# Mutating a nanobody against a DUF4176 domain-containing protein from Bacilli

Target sequence: MLLPVGSVVYLIDGNQKLVIVNRGAIVEQEGQEVYFDYLGGIFPEGLNLEQVYYFNQEDIDEVVFEGYHDEEEERVSRLIEKWKNTEGKNLPKGKTSVE

Starting nanobody (the binder), numbered sequentially along the chain: QVQLVESGGGLVQSGDSLRLSCTASGRSIYFYRLGWYRQAPGKRRELVADINFNGRTKYADSVKGRFTISRDNTKDTVYLQMNSLKPEDTAVYYCNARRGSERDDYWGKGTQVTVSS

Predicted structure:
Amino acid sequence: MLLPVGSVVYLIDGNQKLVIVNRGAIVEQEGQEVYFDYLGGIFPEGLNLEQVYYFNQEDIDEVVFEGYHDEEEERVSRLIEKWKNTEGKNLPKGKTSVE
Amino acid sequence: QVQLVESGGGLVQSGDSLRLSCTASGRSIYFYRLGWYRQAPGKRRELVADINFNGRTKYADSVKGRFTISRDNTKDTVYLQMNSLKPEDTAVYYCNARRGSERDDYWGKGTQVTVSS
Repeated sequence: MLLPVGSVVYLIDGNQKLVIVNRGAIVEQEGQEVYFDYLGGIFPEGLNLEQVYYFNQEDIDEVVFEGYHDEEEERVSRLIEKWKNTEGKNLPKGKTSVE
Repeated sequence: QVQLVESGGGLVQSGDSLRLSCTASGRSIYFYRLGWYRQAPGKRRELVADINFNGRTKYADSVKGRFTISRDNTKDTVYLQMNSLKPEDTAVYYCNARRGSERDDYWGKGTQVTVSS
């Protein structure tokens, strides 16, 4: 189950709060398309396109705040999970960099 | 509001096993860090084990290898399997659910575990 957009977290060994702004990101790493569970910005400043953070569920140490969720959010979350287990199954999971 | 209810405590002999359960109600604890703490008479409450929502665990040195924490998110339940119990494990065991906010720090009422020689 994915955290909603607007959730605030700390990463393992991180001292900076991040706010989740997108989920199910596909990006290029070392010439290969990879999947990340989350794209985040720095809390409280928000998204800076020069400083975006890609990470996965296993990279999260603490959930500070769970974002707003309703039936629409839950539907989207289920669609992402379905995609991960079907069409996205062969897409490698990205590795969170230290930068 | 989250309410936590522990069960599974009791009186046992040294070397026995017990399994503690703690079930949450009120709201889902899926994204919470869940833990077991214990307090013996005259001592401070101490962490026994915790488990993050992503499955990462931490144990007190005194229980490593003997105790196992686990969670079942479909039942909003956290467990503590306690093997090879010792008289030193005698305490009231408390369930905890927490999230980074100080307002999301919930405690059960505790369950007594007594280990006789």

All structures and outcomes below were predicted by computer, and none has been tested in the laboratory.

## Trial 1: F31->I

The starting nanobody served as the first working design. Its F31, in CDR1, lay against the target's M1, L3, V63 and E66. Changing it to isoleucine was predicted to be harmless, and the working design stayed as it was.

I31 still reached V63 and E66 but not M1 or L3, and binder R99 lost its salt bridge to target E66. A smaller hydrophobic side chain apparently covered enough of this patch.

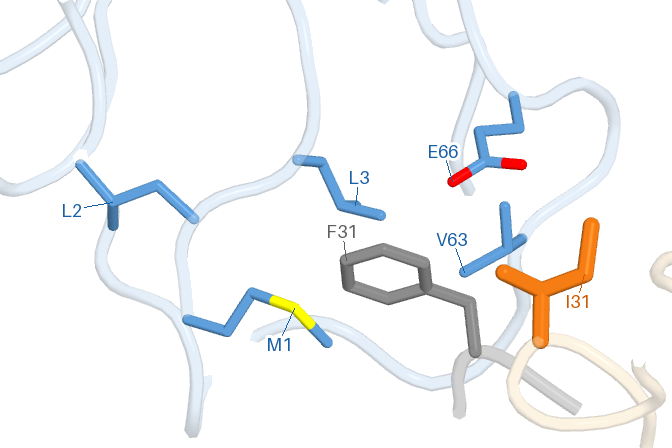
F31->I beside target M1, L3, V63 and E66, with the old side chain gray, the new one orange and target residues blue. The close-ups each come from a single predicted structure, whose polar contacts are dashed; the text goes by what most predictions agree on, which may be fewer bonds.

## Trial 2: F31->L and R33->I

F31 became leucine, while isoleucine replaced CDR1's R33, which had formed a salt bridge and a backbone hydrogen bond with target D61. Predicted binding was about unchanged, so neither mutation was kept.

L31 touched target L3, V63 and E66, and I33 rested against E62. Binder Y30 traded target M1 for a hydrogen bond to E66, while binder R99 and G100 lost their respective bonds to E66 and V63. The R33 salt bridge seemed dispensable in this setting.

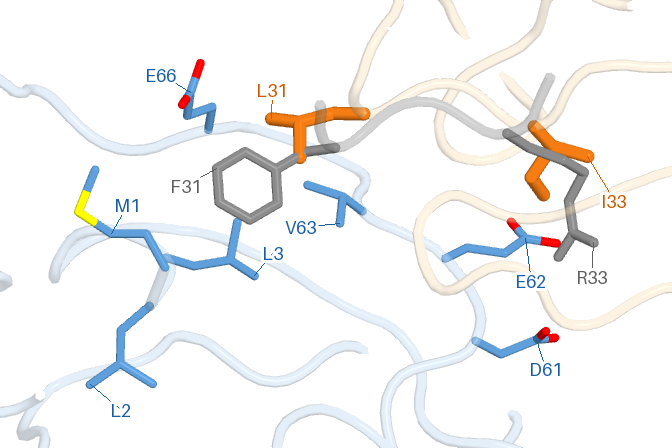
F31->L and R33->I with target L3, D61, E62, V63 and E66.

## Trial 3: R99->L

In CDR3, R99 lay against target V63 and made a salt bridge with E66. Leucine here was predicted to boost binding, and this variant became the working design.

L99 contacted V63 and F65 on a target strand, a nonpolar surface that probably suited leucine better than a long, charged side chain. Elsewhere, binder F31 gained target L2 but left E66, F53 reached Q57, and R56 bonded to the backbone of D61 as R33 let go of that residue. Losing salt bridges evidently did not prevent an improvement.

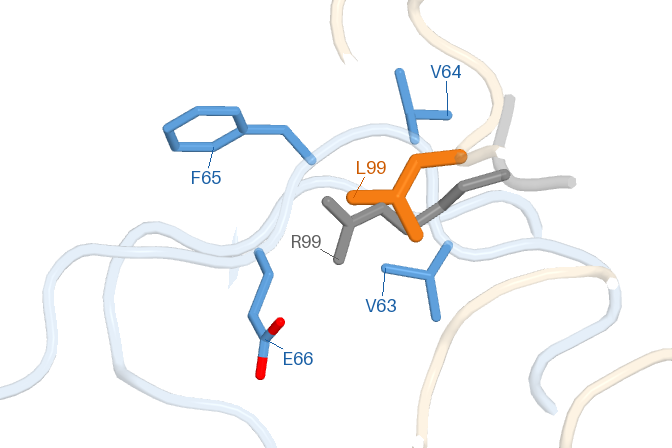
R99->L with target V63, V64, F65 and E66.

## Trial 4: R27->A and F53->Y

R27 in CDR1 had hydrogen-bonded to target H69, and F53 in CDR2 had touched target Q57, I60 and V63. With alanine and tyrosine in their places, the variant was a poorer predicted binder and was set aside.

A27 made no lasting contact. Y53 kept I60 and V63 and bonded to the backbone of Q57, while binder R56 drew away from target D61. Either the missing arginine or the added hydroxyl could have been responsible.

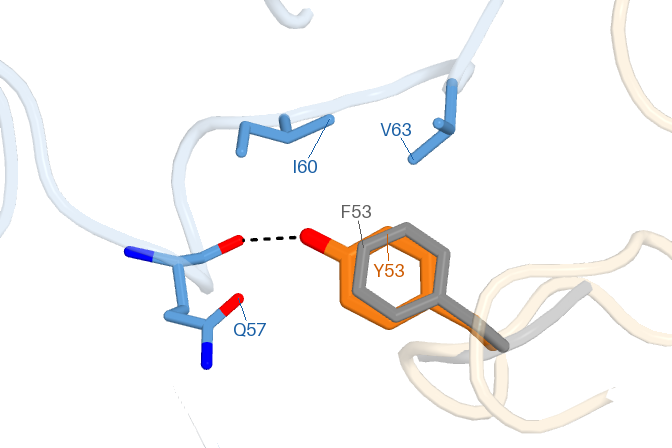
F53->Y with target Q57, I60 and V63.

## Trial 5: R27->Y, F31->V and N52->P

These mutations replaced R27, the partner of target H69; F31, now against target M1, L2, L3, Q57 and V63; and CDR2's N52, which hydrogen-bonded to the backbone of target D61. Together they were predicted to be very harmful, and all were discarded.

The nanobody could no longer be placed reliably on the target. Proline cannot donate a hydrogen bond and valine covers less surface than phenylalanine, but no single mutation could be blamed.

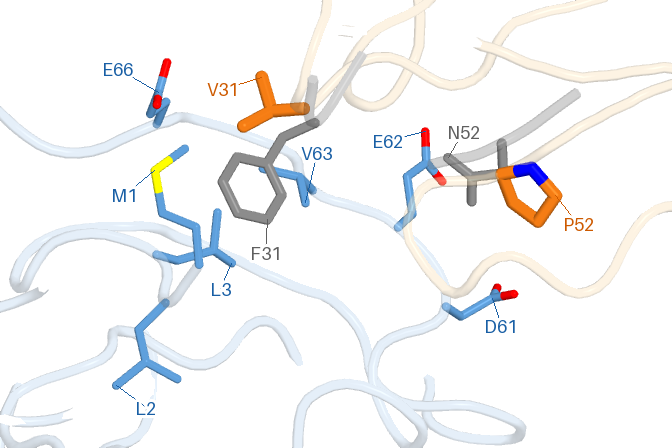
F31->V and N52->P with target M1, L3, D61, V63 and E66.

## Trial 6: S101->D

S101 in CDR3 touched target V64, and their backbones shared a hydrogen bond. Aspartate left predicted binding much the same and was not adopted.

D101 preserved that bond. Binder G100 also bonded to the V64 backbone and N54 to the Q57 backbone, while R56 lost its side-on contact with target D61. A link made through the main chain plausibly depends little on the side chain.

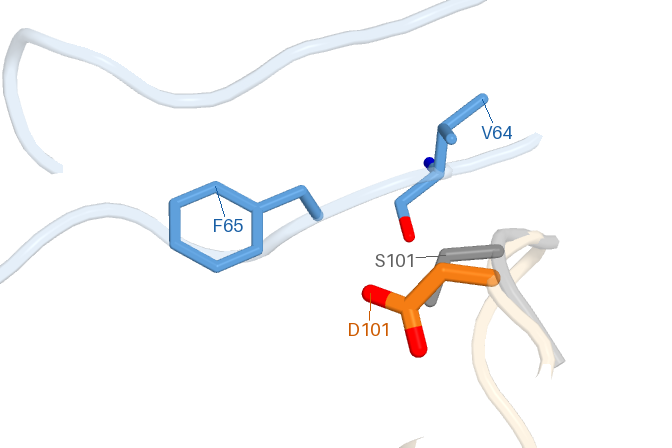
S101->D with target V64 and F65.

## Trial 7: F31->R and L99->S

F31, on the patch around target L3 and V63, became arginine, and L99, against target V63 and F65, became serine. The pair was predicted to diminish binding, leaving the working design unchanged.

The nanobody settled in a different position. R31 touched V63 and bonded to the backbones of V63 and V64, while S99 only grazed the strand. Binder R33 gained salt bridges to target D61 and E62, but Y30 and R56 lost contacts. The new polar bonds seemingly could not repay the lost hydrophobic cover.

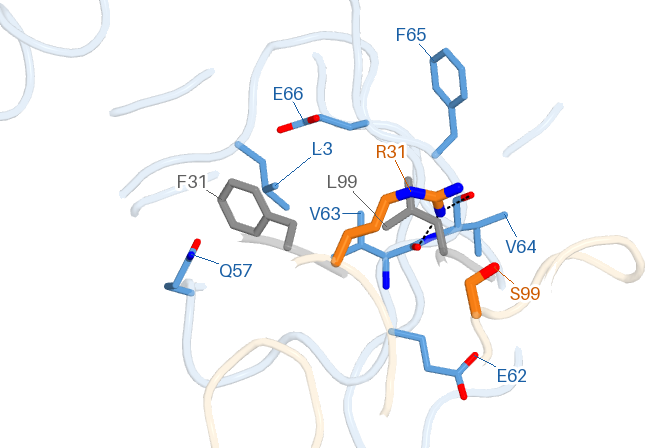
F31->R and L99->S with target L3, E62, V63, V64 and F65.

## Trial 8: F31->G

Glycine removed the side chain through which F31 met target M1, L2, L3, Q57 and V63. This variant was a far poorer predicted binder and was dropped.

No dependable arrangement of the complex emerged. Since isoleucine had been tolerated earlier, position 31 probably needed hydrophobic bulk, though not necessarily a ring. Glycine may also have loosened CDR1.

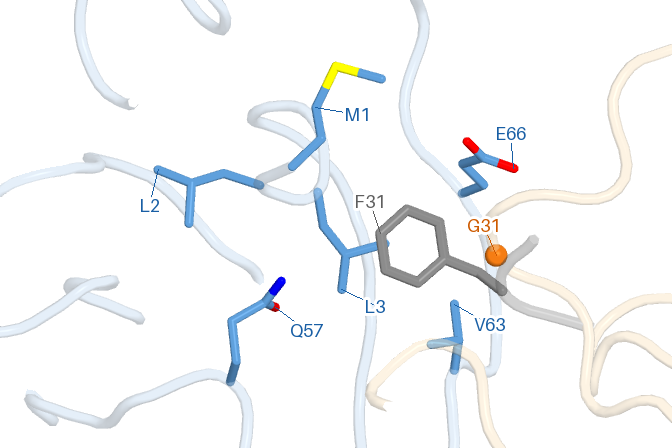
F31->G with target M1, L2, L3, Q57 and V63.

## Trial 9: F53->L and S101->D

Leucine replaced F53, which lay against target Q57, I60 and V63, and aspartate again replaced S101 beside target V64. The combination was predicted to be helpful, and both mutations entered the working design.

L53 touched only I60, and D101 kept the contacts with V64. Binder R33 and N54 bonded to the backbones of target D61 and Q57, respectively, and F31 regained E66, while R56 left D61. Because S101->D alone had changed little, leucine was the likelier cause, perhaps because its smaller size let neighboring residues approach the target backbone.

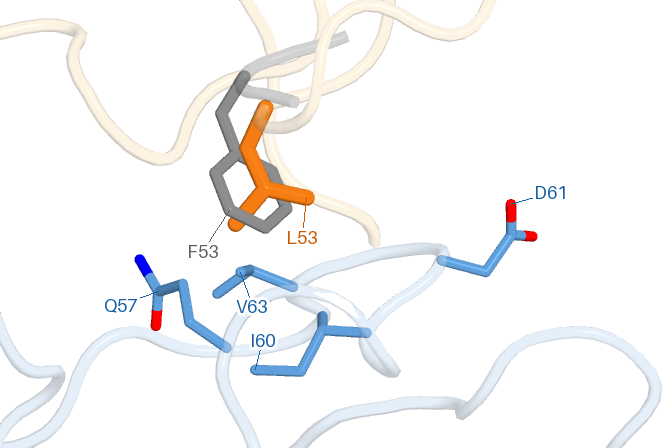
F53->L with target Q57, I60, D61 and V63.

## Trial 10: D105->N

D105 in CDR3 had no persistent contact with the target. Asparagine was predicted to be harmless but no improvement, so aspartate stayed.

N105 likewise made no lasting contact, which probably explained why removing the charge mattered so little.

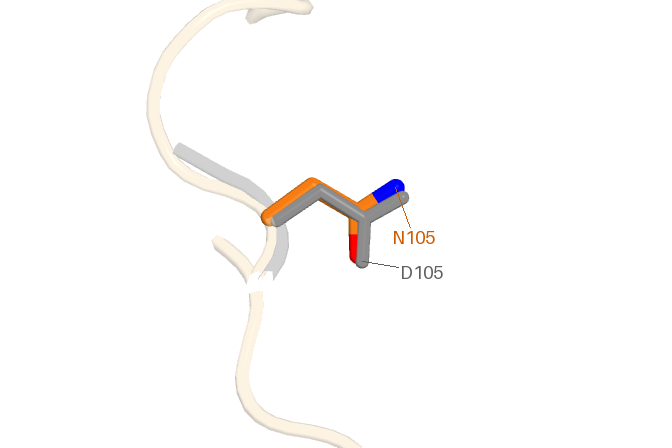
D105->N, with no target residue near enough to be drawn.

## Trial 11: N52->L

N52, hydrogen-bonded to the backbone of target D61, was exchanged for a nonpolar residue of similar size. Leucine was predicted to diminish binding sharply and was rejected.

L52 hardly reached D61. The loss spread along the binder: R33 and N54 gave up their backbone bonds to target D61 and Q57, and L53 left I60. The asparagine amide thus appeared to hold this part of the interface in place, through a bond that leucine's side chain cannot make.

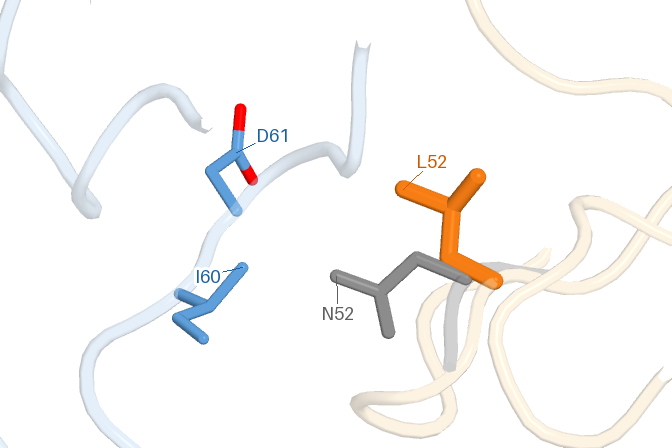
N52->L with target I60 and D61.

## Trial 12: F31->H, L53->F and N54->K

Before these mutations, F31 covered target M1, L2, L3, V63 and E66, L53 touched I60, and CDR2's N54 bonded to the backbones of Q57 and I60. The result was a much poorer predicted binder, and nothing was carried forward.

Its position on the target was too uncertain for contacts to be read. Histidine made position 31 more polar, phenylalanine undid an accepted mutation, and lysine removed a short bonding amide. Any of these might have contributed.

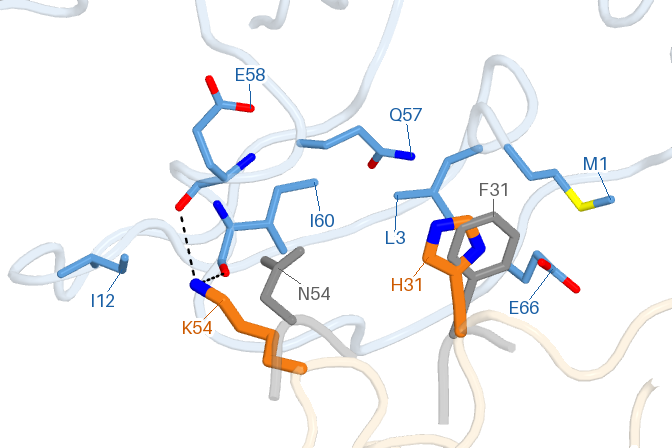
F31->H and N54->K with target M1, L3, Q57, I60 and E66.

## Trial 13: F31->W, D101->N and D105->N

F31, still on the patch around target L3 and V63, became tryptophan. Asparagines replaced D101, which paired with target V64, and D105, which had no steady partner. This set was predicted to boost binding and became the working design.

W31 spanned target M1, L2, L3, Q57, V63 and E66, also hydrogen-bonding to E66. N101 bonded to the V64 backbone, N105 remained unengaged, and binder R33 gained salt bridges to target D61 and E62. Tryptophan's broad ring and NH group plausibly suited a hydrophobic patch with an acidic rim, but shedding negative charge near an acidic target could also have helped. Only D105->N had been tried alone, with little effect.

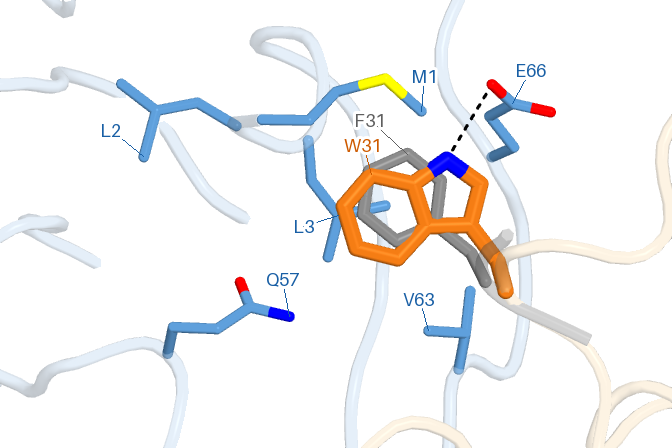
F31->W with target M1, L2, L3, Q57, V63 and E66.

## Trial 14: L53->K

L53 rested against target I60. Lysine in its place was predicted to be very harmful, so leucine remained.

K53 still touched I60 and bonded to the backbone of target Q57, but the nanobody moved. Binder R27 engaged target E66 and H69, while Y30 lost M1, and W31 lost L2 and its hydrogen bond to E66. A charged group probably fitted badly beside I60, even on a target rich in acidic residues.

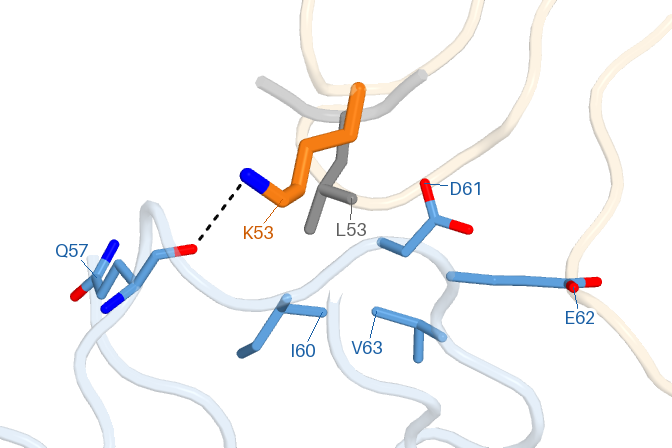
L53->K with target Q57, I60, D61, E62 and V63.

## Trial 15: L99->D

At this stage L99 lay against target V63. Aspartate made the nanobody a far poorer predicted binder and was not retained.

D99 touched target V64 instead. That small change in contacts hardly explained the size of the loss. Possibly a carboxylate was costly to bury on this nonpolar stretch, or was repelled by target E62 and E66.

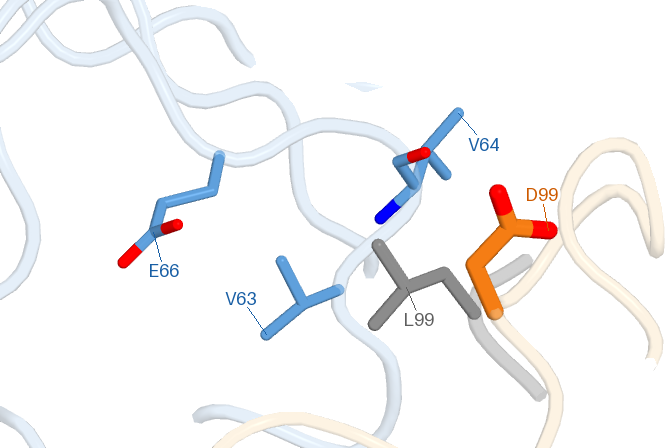
L99->D with target V63, V64 and E66.

## Trial 16: W31->E and L53->E

Glutamates replaced both W31, on the patch running from target M1 to V63 and E66, and L53, beside target I60. A steep fall in binding was predicted, and the working design stood.

The complex had no trustworthy modelled arrangement. Hydrophobic cover had been exchanged for negative charge near target D61, E62 and E66, a likely mismatch, although the share of each mutation was unknown.

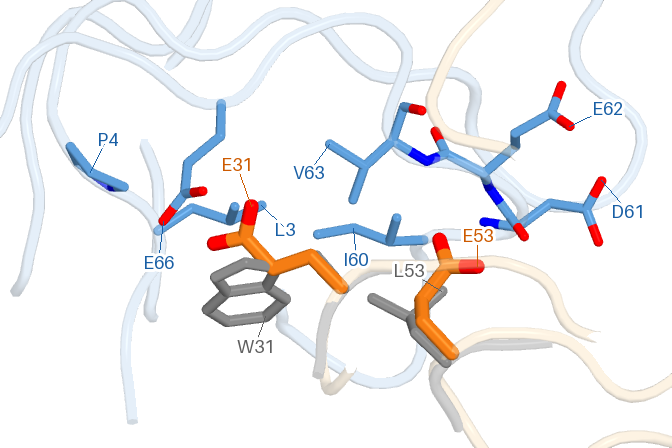
W31->E and L53->E, laid onto the earlier design's pose, with target L3, I60, D61, V63 and E66.

## Trial 17: W31->Y and N52->S

Tyrosine replaced W31, which covered the hydrophobic patch and bonded to target E66, and serine replaced N52, the partner of target D61's backbone. These mutations were predicted to be severely harmful and were left behind.

Y31 touched target L3, Q57 and V63 and hydrogen-bonded to Q57 and the backbones of M1 and L3. Binder R27 gained target E66 and H69. However, S52 made no stable contact, and binder R33 lost its bonds to D61 and E62. The resemblance to trial 11 suggested that losing N52 was costly, though tyrosine's part was not separated.

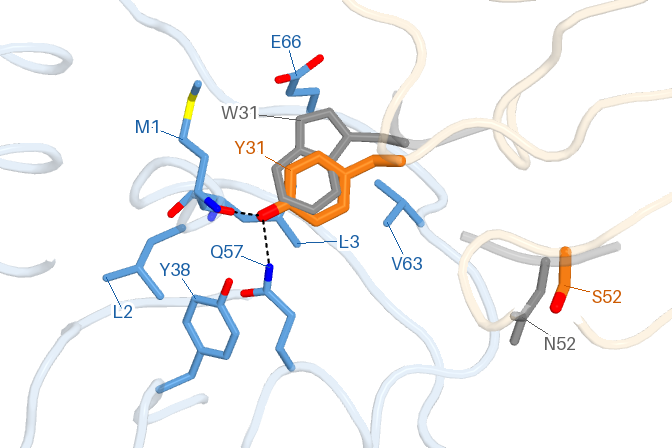
W31->Y and N52->S with target M1, L3, Q57, V63 and E66.

## Trial 18: Y30->V and N52->R

Y30 in CDR1, which touched target M1, became valine, and N52, bonded to the backbone of target D61, became arginine. Predicted binding was greatly diminished, and neither mutation was adopted.

V30 kept M1, R52 formed a salt bridge with D61, and binder L53 reached target V63. Yet binder R33 lost D61, and N54 lost its bond to target Q57. Pairing with D61's charge was apparently no substitute for a short link to its backbone, although valine may have added to the loss.

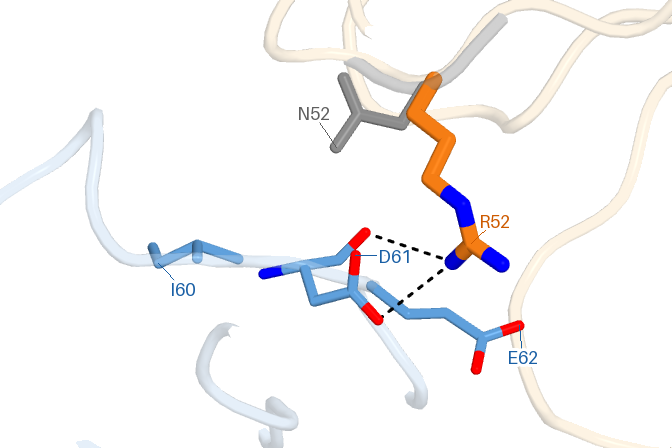
N52->R with target I60, D61 and E62.

## The final design

The best design came from trial 13 and carried F31->W, F53->L, R99->L, S101->N and D105->N. It was a far better predicted binder than the starting nanobody, although confidence in its modelled interface was only moderate.

Final sequence: QVQLVESGGGLVQSGDSLRLSCTASGRSIYWYRLGWYRQAPGKRRELVADINLNGRTKYADSVKGRFTISRDNTKDTVYLQMNSLKPEDTAVYYCNARLGNERDNYWGKGTQVTVSS

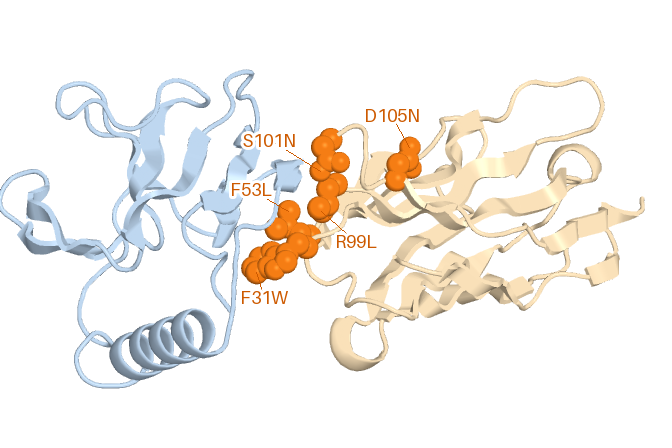
The whole final complex, with the target pale blue, the binder pale orange and side chains that differ from the start as orange spheres.

## What this target wants from a binder

The predictions favored hydrophobic cover on the target's N-terminal residues, I60 and V63. At binder position 31, tryptophan featured in the best design, and phenylalanine, isoleucine and leucine were workable earlier. Leucine was favored at 53, against target I60, and at 99, against V63.

They also favored hydrogen bonds to the target backbone from Q57 to V64. Binder N52 was the clearest case, since every variant that replaced it fared far worse. Binder N54 bonded to target Q57 and I60, G100 to V63, and position 101 to V64, where serine, aspartate and asparagine all served. Position 105 mattered little, and the salt bridges of binder R33 seemed optional.

The predictions argued against replacing N52, stripping the side chain from position 31, or putting lysine at 53 or aspartate at 99. Variants with a charge at 31 also fared poorly, though always alongside another mutation. Despite the target's acidic surface, added salt bridges did not rescue designs that had given up hydrophobic cover or backbone bonds.